# Mutating a minibinder against a DUF3173 protein

The target, a DUF3173 domain-containing protein from the Terrabacteria group, or possibly one domain of it: MAACAMVDKTDVQALGFSASKSADIIRTAKRLMVSRGFGFYGSRKVGRVPASAVAEIIGVDPSGAHDAQGE

The starting binder, 89 residues long: SPPAALLSPSQRETLREIAPGFAEYLRRNPSKRRRLRRATRSGERAAARAARRLGSDFLGGDEEDAEEMRRRMSRPQAVVLAELTVRLL

The site combines the target's nonpolar Met6, Phe38, Phe40 and Tyr41 with its basic Arg36, Lys45 and Arg48 and polar Ser52. All structures here are computed, so read every effect on binding as a prediction rather than a measurement. Each trial mutates the working design, the best binder so far, and is compared with it.

## Trial 1: E17N and G60Y

Binder Glu17 hydrogen-bonds to target Ser52, while Gly60, in a binder loop, grazes target Lys45 and Val46. What do E17N and G60Y do?

The variant scores below the working design and is dropped. It has no reliably modelled position on the target. Asparagine may be too short for the hydrogen bond, or tyrosine may crowd the loop.

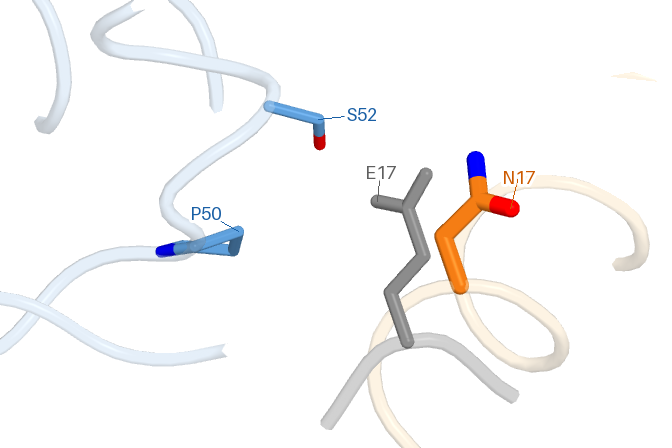
E17N near target Pro50 and Ser52, with the old side chain gray, the new one orange and target residues blue. Each close-up shows one of several predicted models, with close polar atoms joined by dashes; the discussion ignores those that don't recur across predictions.

## Trial 2: L59Q and D65Y

Binder Leu59 rests against target Phe40, Tyr41 and Arg48 and pairs its backbone with target Gly47 and Arg48. Binder Asp65 skims target Ser43, Arg44 and Lys45. How do L59Q and D65Y fare?

They are predicted to weaken binding and are not kept. The docking is uncertain, but placing a polar amide among aromatic rings is a plausible cost, as is the added bulk of tyrosine.

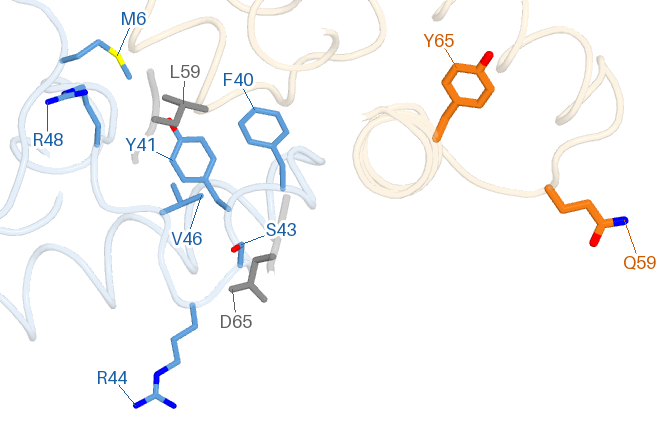
L59Q and D65Y, overlaid on the earlier pose, with target Phe40, Tyr41, Ser43, Arg48 and neighbors.

## Trial 3: T14I and G55L

Binder Thr14, in helix 2, touches target Phe38; binder Gly55, in helix 4, has no steady partner. What follows from T14I and G55L?

Predicted binding is stronger, and both mutations enter the working design. Binder Ile14 meets target Met33, Arg36 and Phe38, and binder Leu55 reaches target Phe40. Both probably bury more nonpolar surface, though their shares cannot be separated.

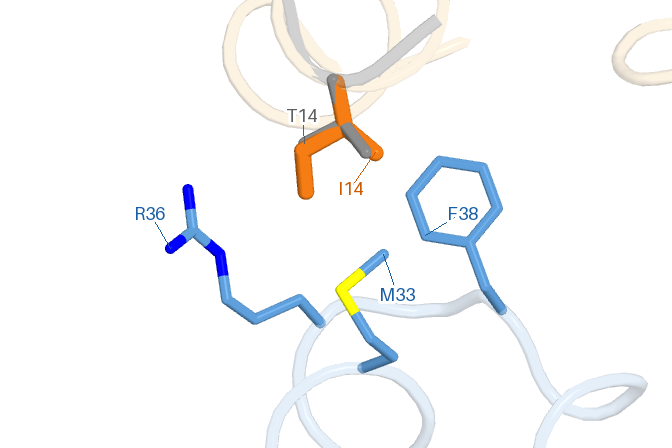
T14I beside target Met33, Arg36 and Phe38.

## Trial 4: E44R and S56Y

Neither Glu44 nor Ser56, both in binder helix 4, steadily touches the target. Do E44R and S56Y matter?

The variant scores above the working design and replaces it. Binder Tyr56 hydrogen-bonds to target Ser43 and leans on target Val46, while binder Arg44 finds no partner. Binder Ile14 loses target Met33, and binder Asp62 loses its salt bridge to target Lys45. Tyrosine's reach may explain the gain, but the charge reversal could contribute indirectly.

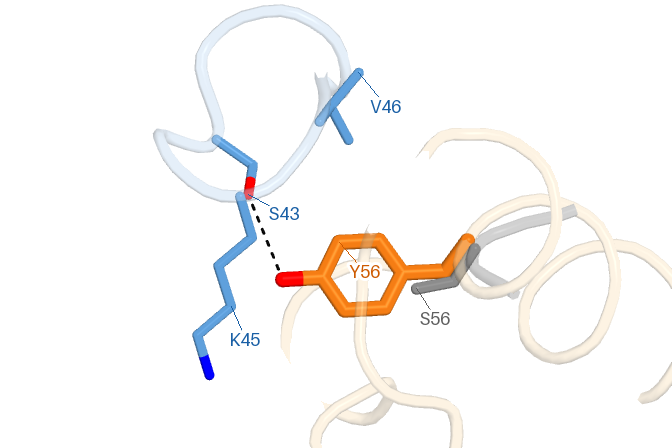
S56Y with target Ser43, Lys45 and Val46.

## Trial 5: S10E and T40A

The binder's Ser10, in helix 2, and Thr40, in helix 3, lack lasting target contacts. What happens with S10E and T40A?

This is a better predicted binder and becomes the working design. Binder Glu10 lies against target Arg36 and forms a salt bridge with it; binder Ala40 makes no steady contact. Binder Asp62 regains its bridge to target Lys45 and binder Asp65 meets target Ser43, while binder Tyr56 loses its contacts. The new charge pair is a likely contributor, though it is not tested alone.

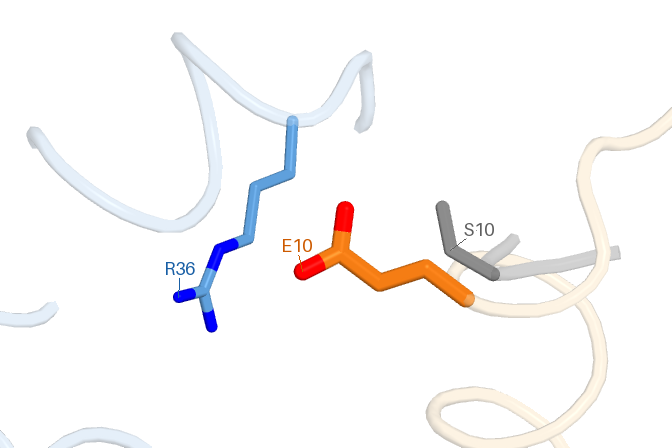
S10E next to target Arg36.

## Trial 6: R72H and M73I

Binder Arg72 lies over target Gly39 and Phe40, and binder Met73 touches the same ring. What is the effect of R72H and M73I?

Predicted binding is much weaker, so the working design stands. Both new residues still touch target Phe40, but binder His72 misses target Gly39, and contacts elsewhere shift modestly. These changes hardly explain so large a drop; long, flexible side chains may simply fit the ring better.

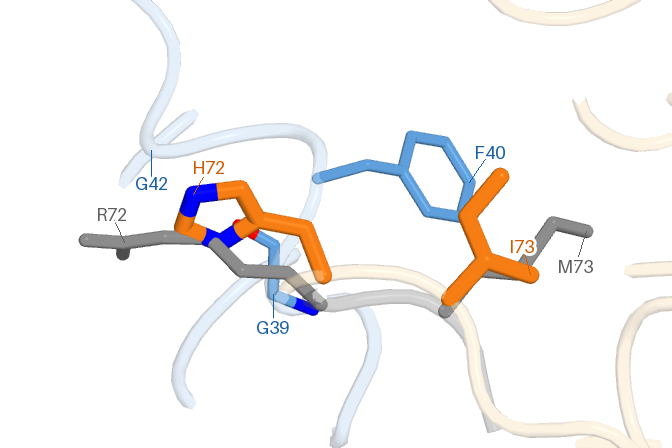
R72H and M73I with target Gly39, Phe40 and Gly42.

## Trial 7: R35K and M73F

Binder Arg35, in helix 3, has no steady target contact, whereas the binder's loop residue Met73 meets target Phe40. How do R35K and M73F compare?

The variant is far inferior by the score and is discarded. No dependable complex emerges. Since lysine preserves a charge outside the interface, suspicion falls on the rigid phenylalanine, which may not fit where methionine bends.

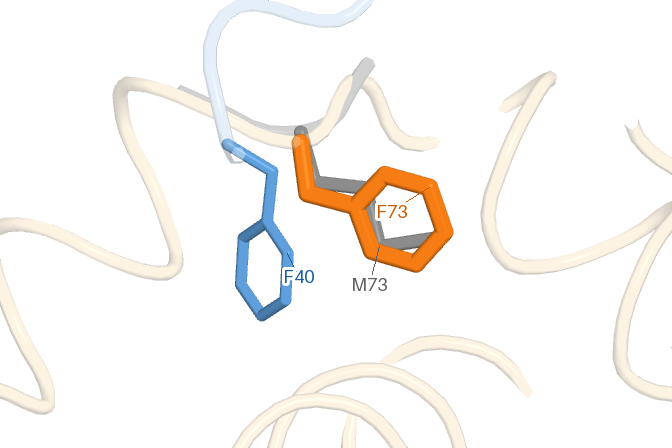
M73F beside target Phe40.

## Trial 8: E17F and M69Y

Binder Glu17 now touches target Pro50 and hydrogen-bonds to the backbone and side chain of target Ser52. Binder Met69 sits against target Phe40 and Val46. What comes of E17F and M69Y?

The pair scores far below the working design and is set aside. Its placement is unresolved. Phenylalanine cannot supply glutamate's hydrogen bonds, and tyrosine may be too broad for methionine's space.

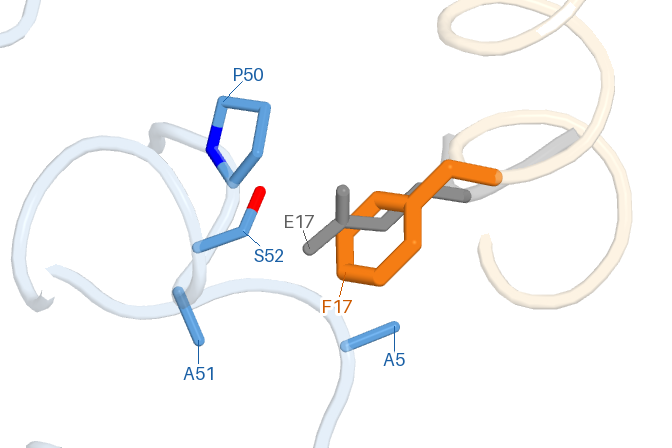
E17F near target Ala5, Pro50, Ala51 and Ser52.

## Trial 9: D65E and R72F

In binder helix 5, Asp65 contacts target Ser43 and Lys45, and Arg72 covers target Gly39 and Phe40. Where do D65E and R72F lead?

They give a much poorer predicted binder, which is not kept. Binder Phe72 retains arginine's partners, binder Glu65 keeps only target Lys45, and binder Tyr56 returns to target Ser43 and Val46. The contacts leave the large loss unexplained, although arginine's charge or flexibility may matter.

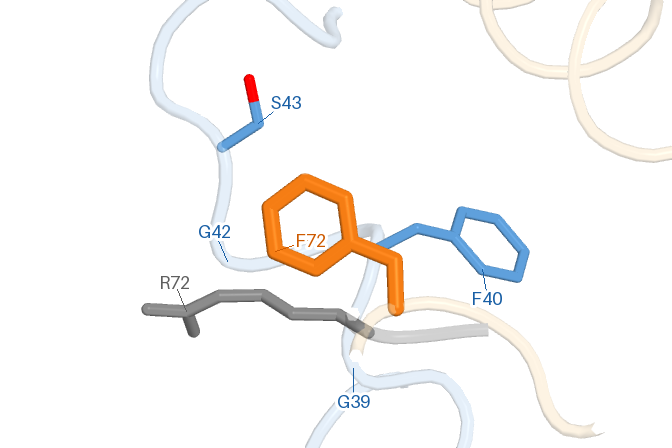
R72F with target Gly39, Phe40, Gly42 and Ser43.

## Trial 10: I14M and L15Y

Binder Ile14 and Leu15 both press against target Phe38, and the isoleucine also meets target Arg36. How does this patch take I14M and L15Y?

The mutations are predicted to weaken binding greatly, and neither is retained. The binder cannot be placed with confidence. Compact aliphatic side chains may suit the target's ring better than a longer methionine and a bulky, more polar tyrosine.

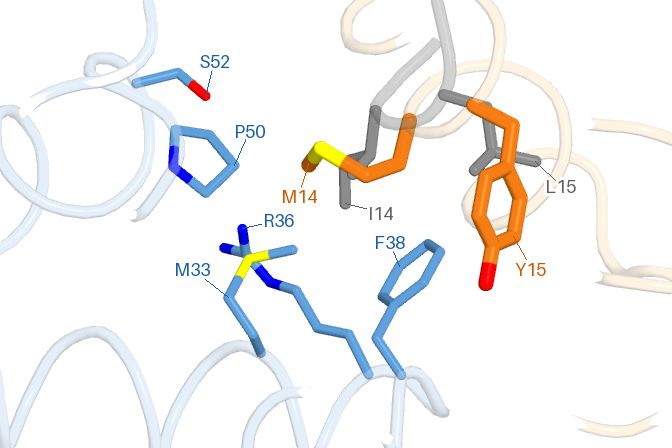
I14M and L15Y among target Met33, Arg36, Phe38, Pro50 and Ser52.

## Trial 11: E17L and E64R

Binder Glu17 engages target Pro50 and Ser52, while binder Glu64 only brushes target Arg44. What do E17L and E64R change?

The variant scores far below the working design, which stays. Binder Leu17 merely grazes target Cys4, Met6 and Ser52, and binder Arg64 has no steady partner. Target Lys45 switches its salt bridge from binder Asp62 to Asp65, and binder Tyr56 regains contacts. The lost hydrogen bonds to target Ser52 probably hurt, as may positive charge near a basic target loop.

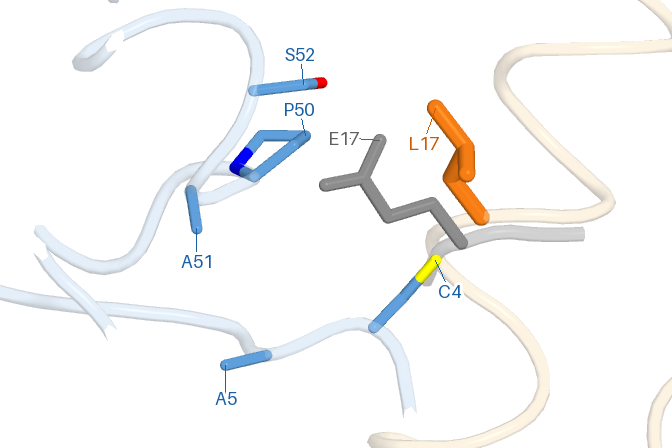
E17L with target Cys4, Ala5, Pro50, Ala51 and Ser52.

## Trial 12: F58H and Q77V

Binder Phe58 lies against target Met6 and Arg48, its backbone hydrogen-bonding to the latter. Binder Gln77 touches target Phe38 and hydrogen-bonds to the backbone of target Gly37. What results from F58H and Q77V?

Predicted binding is far weaker, and the variant is dropped. Its contacts cannot be read reliably. Histidine offers a smaller, more polar ring and valine has no hydrogen-bonding side chain, so either could be responsible.

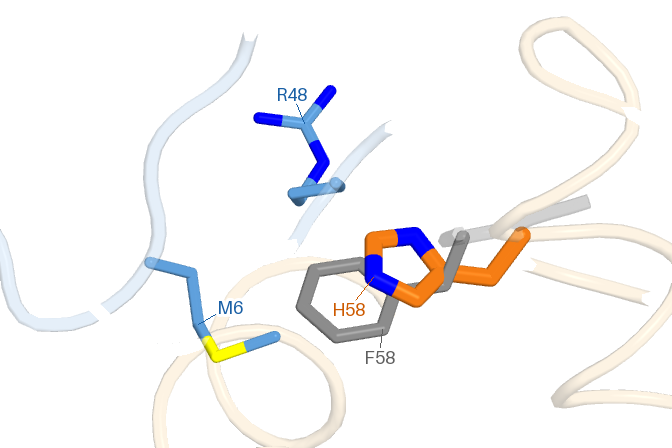
F58H, overlaid on the earlier pose, with target Met6 and Arg48.

## Trial 13: E17D and L55D

Binder Glu17 reaches target Pro50 and Ser52, and binder Leu55 rests on target Phe40. How do the aspartates of E17D and L55D perform?

They make a much poorer predicted binder and are left behind. The complex has no settled arrangement. Aspartate may fall short of target Ser52 despite keeping the charge, while a carboxylate beside target Phe40 would be costly to bury.

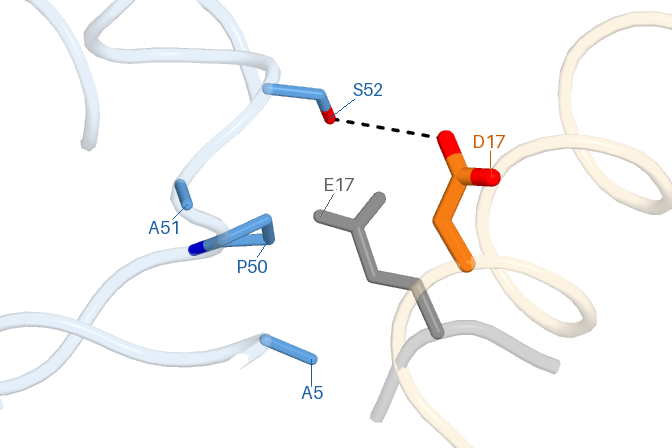
E17D near target Ala5, Pro50, Ala51 and Ser52.

## Trial 14: L55T and D62N

Binder Leu55 contacts target Phe40, and Asp62, in a binder loop, forms a salt bridge with target Lys45. What happens under L55T and D62N?

The result is far inferior by the score, leaving the working design unchanged. Neither new residue holds a target contact, and binder Asp65 loses target Ser43, although binder Tyr56 meets target Ser43 and Val46 again. Threonine is probably too short to reach the ring, and neutral asparagine cannot form the salt bridge.

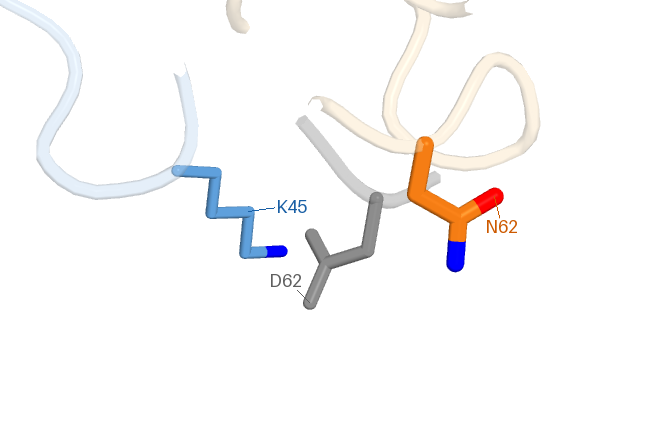
D62N beside target Lys45.

## Trial 15: Q11V and F58E

Binder Gln11 hydrogen-bonds to the backbone of target Arg36 and touches target Phe38; binder Phe58 sits against target Met6 and Arg48. What do Q11V and F58E bring?

They are predicted to weaken binding sharply and are rejected. No trustworthy docking is found. Glutamate could in principle pair with target Arg48, but losing the aromatic surface, glutamine's hydrogen bond or both may outweigh that.

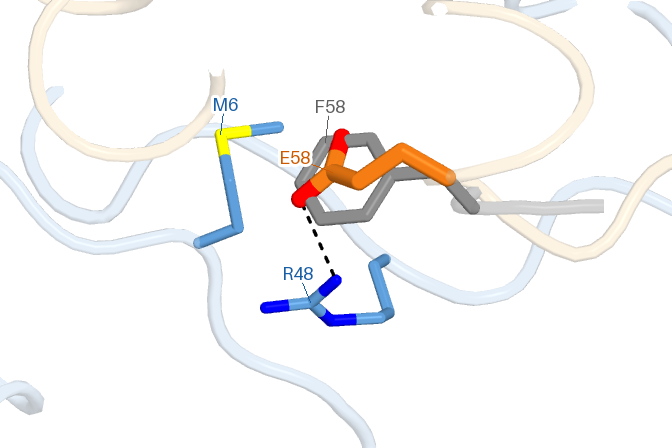
F58E with target Met6 and Arg48.

## Trial 16: L55Y and F58W

Along binder helix 4, Leu55 meets target Phe40, and Phe58 meets target Met6 and Arg48. How do the larger side chains of L55Y and F58W fare?

The variant scores far below the working design and is not adopted. Its binding geometry is uncertain. One or both rings may overfill the space and hold the helix away from the target.

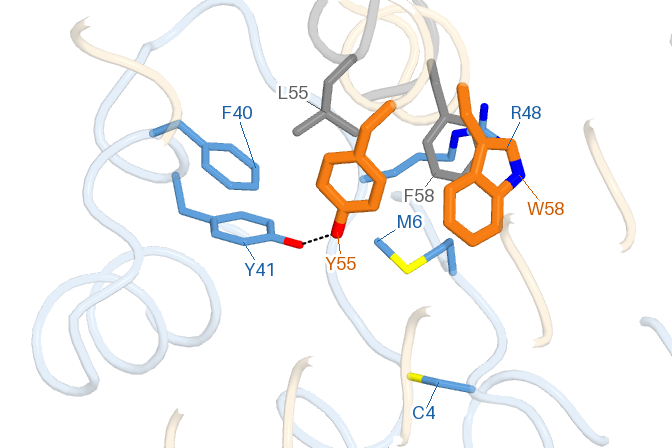
F58W and L55Y among target Cys4, Met6, Phe40, Tyr41 and Arg48.

## The final design and what the target wants

The best design comes from trial 5. It carries S10E, T14I, T40A, E44R, G55L and S56Y, scores far above the start and has a confidently modelled interface.

Its sequence: SPPAALLSPEQREILREIAPGFAEYLRRNPSKRRRLRRAARSGRRAAARAARRLLYDFLGGDEEDAEEMRRRMSRPQAVVLAELTVRLL

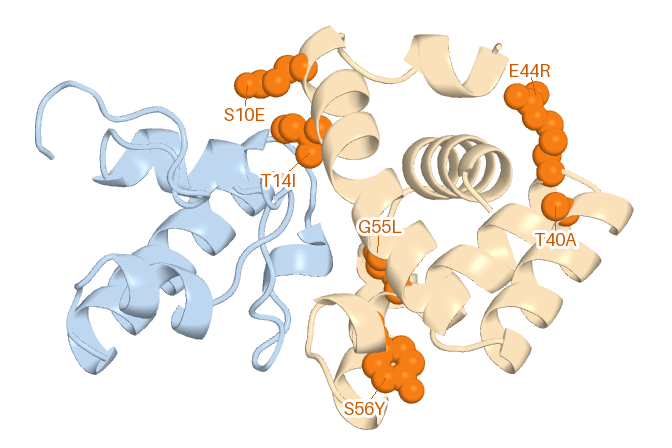
The final complex, with the target pale blue, the binder pale orange and side chains that differ from the start as orange spheres.

Because mutations come in pairs, preferences at single positions are inferences. The predictions favor aliphatic cover for the target's aromatic rings: binder Ile14 and Leu15 on target Phe38, and binder Leu55, Leu59, Met69 and Met73, joined by the long Arg72, around target Phe40. At binder position 58, they favor phenylalanine against target Met6 and Arg48.

Around this core, they favor acidic binder residues, Glu10 and Asp62, opposite target Arg36 and Lys45. They also favor hydrogen-bonding side chains with reach: binder Glu17 for target Ser52, and binder Gln11 and Gln77 for the target backbone at Arg36 and Gly37. The changes to avoid, by these predictions, are bulkier rings or new polar groups in the nonpolar core, and shortening or removing the polar side chains that engage its rim.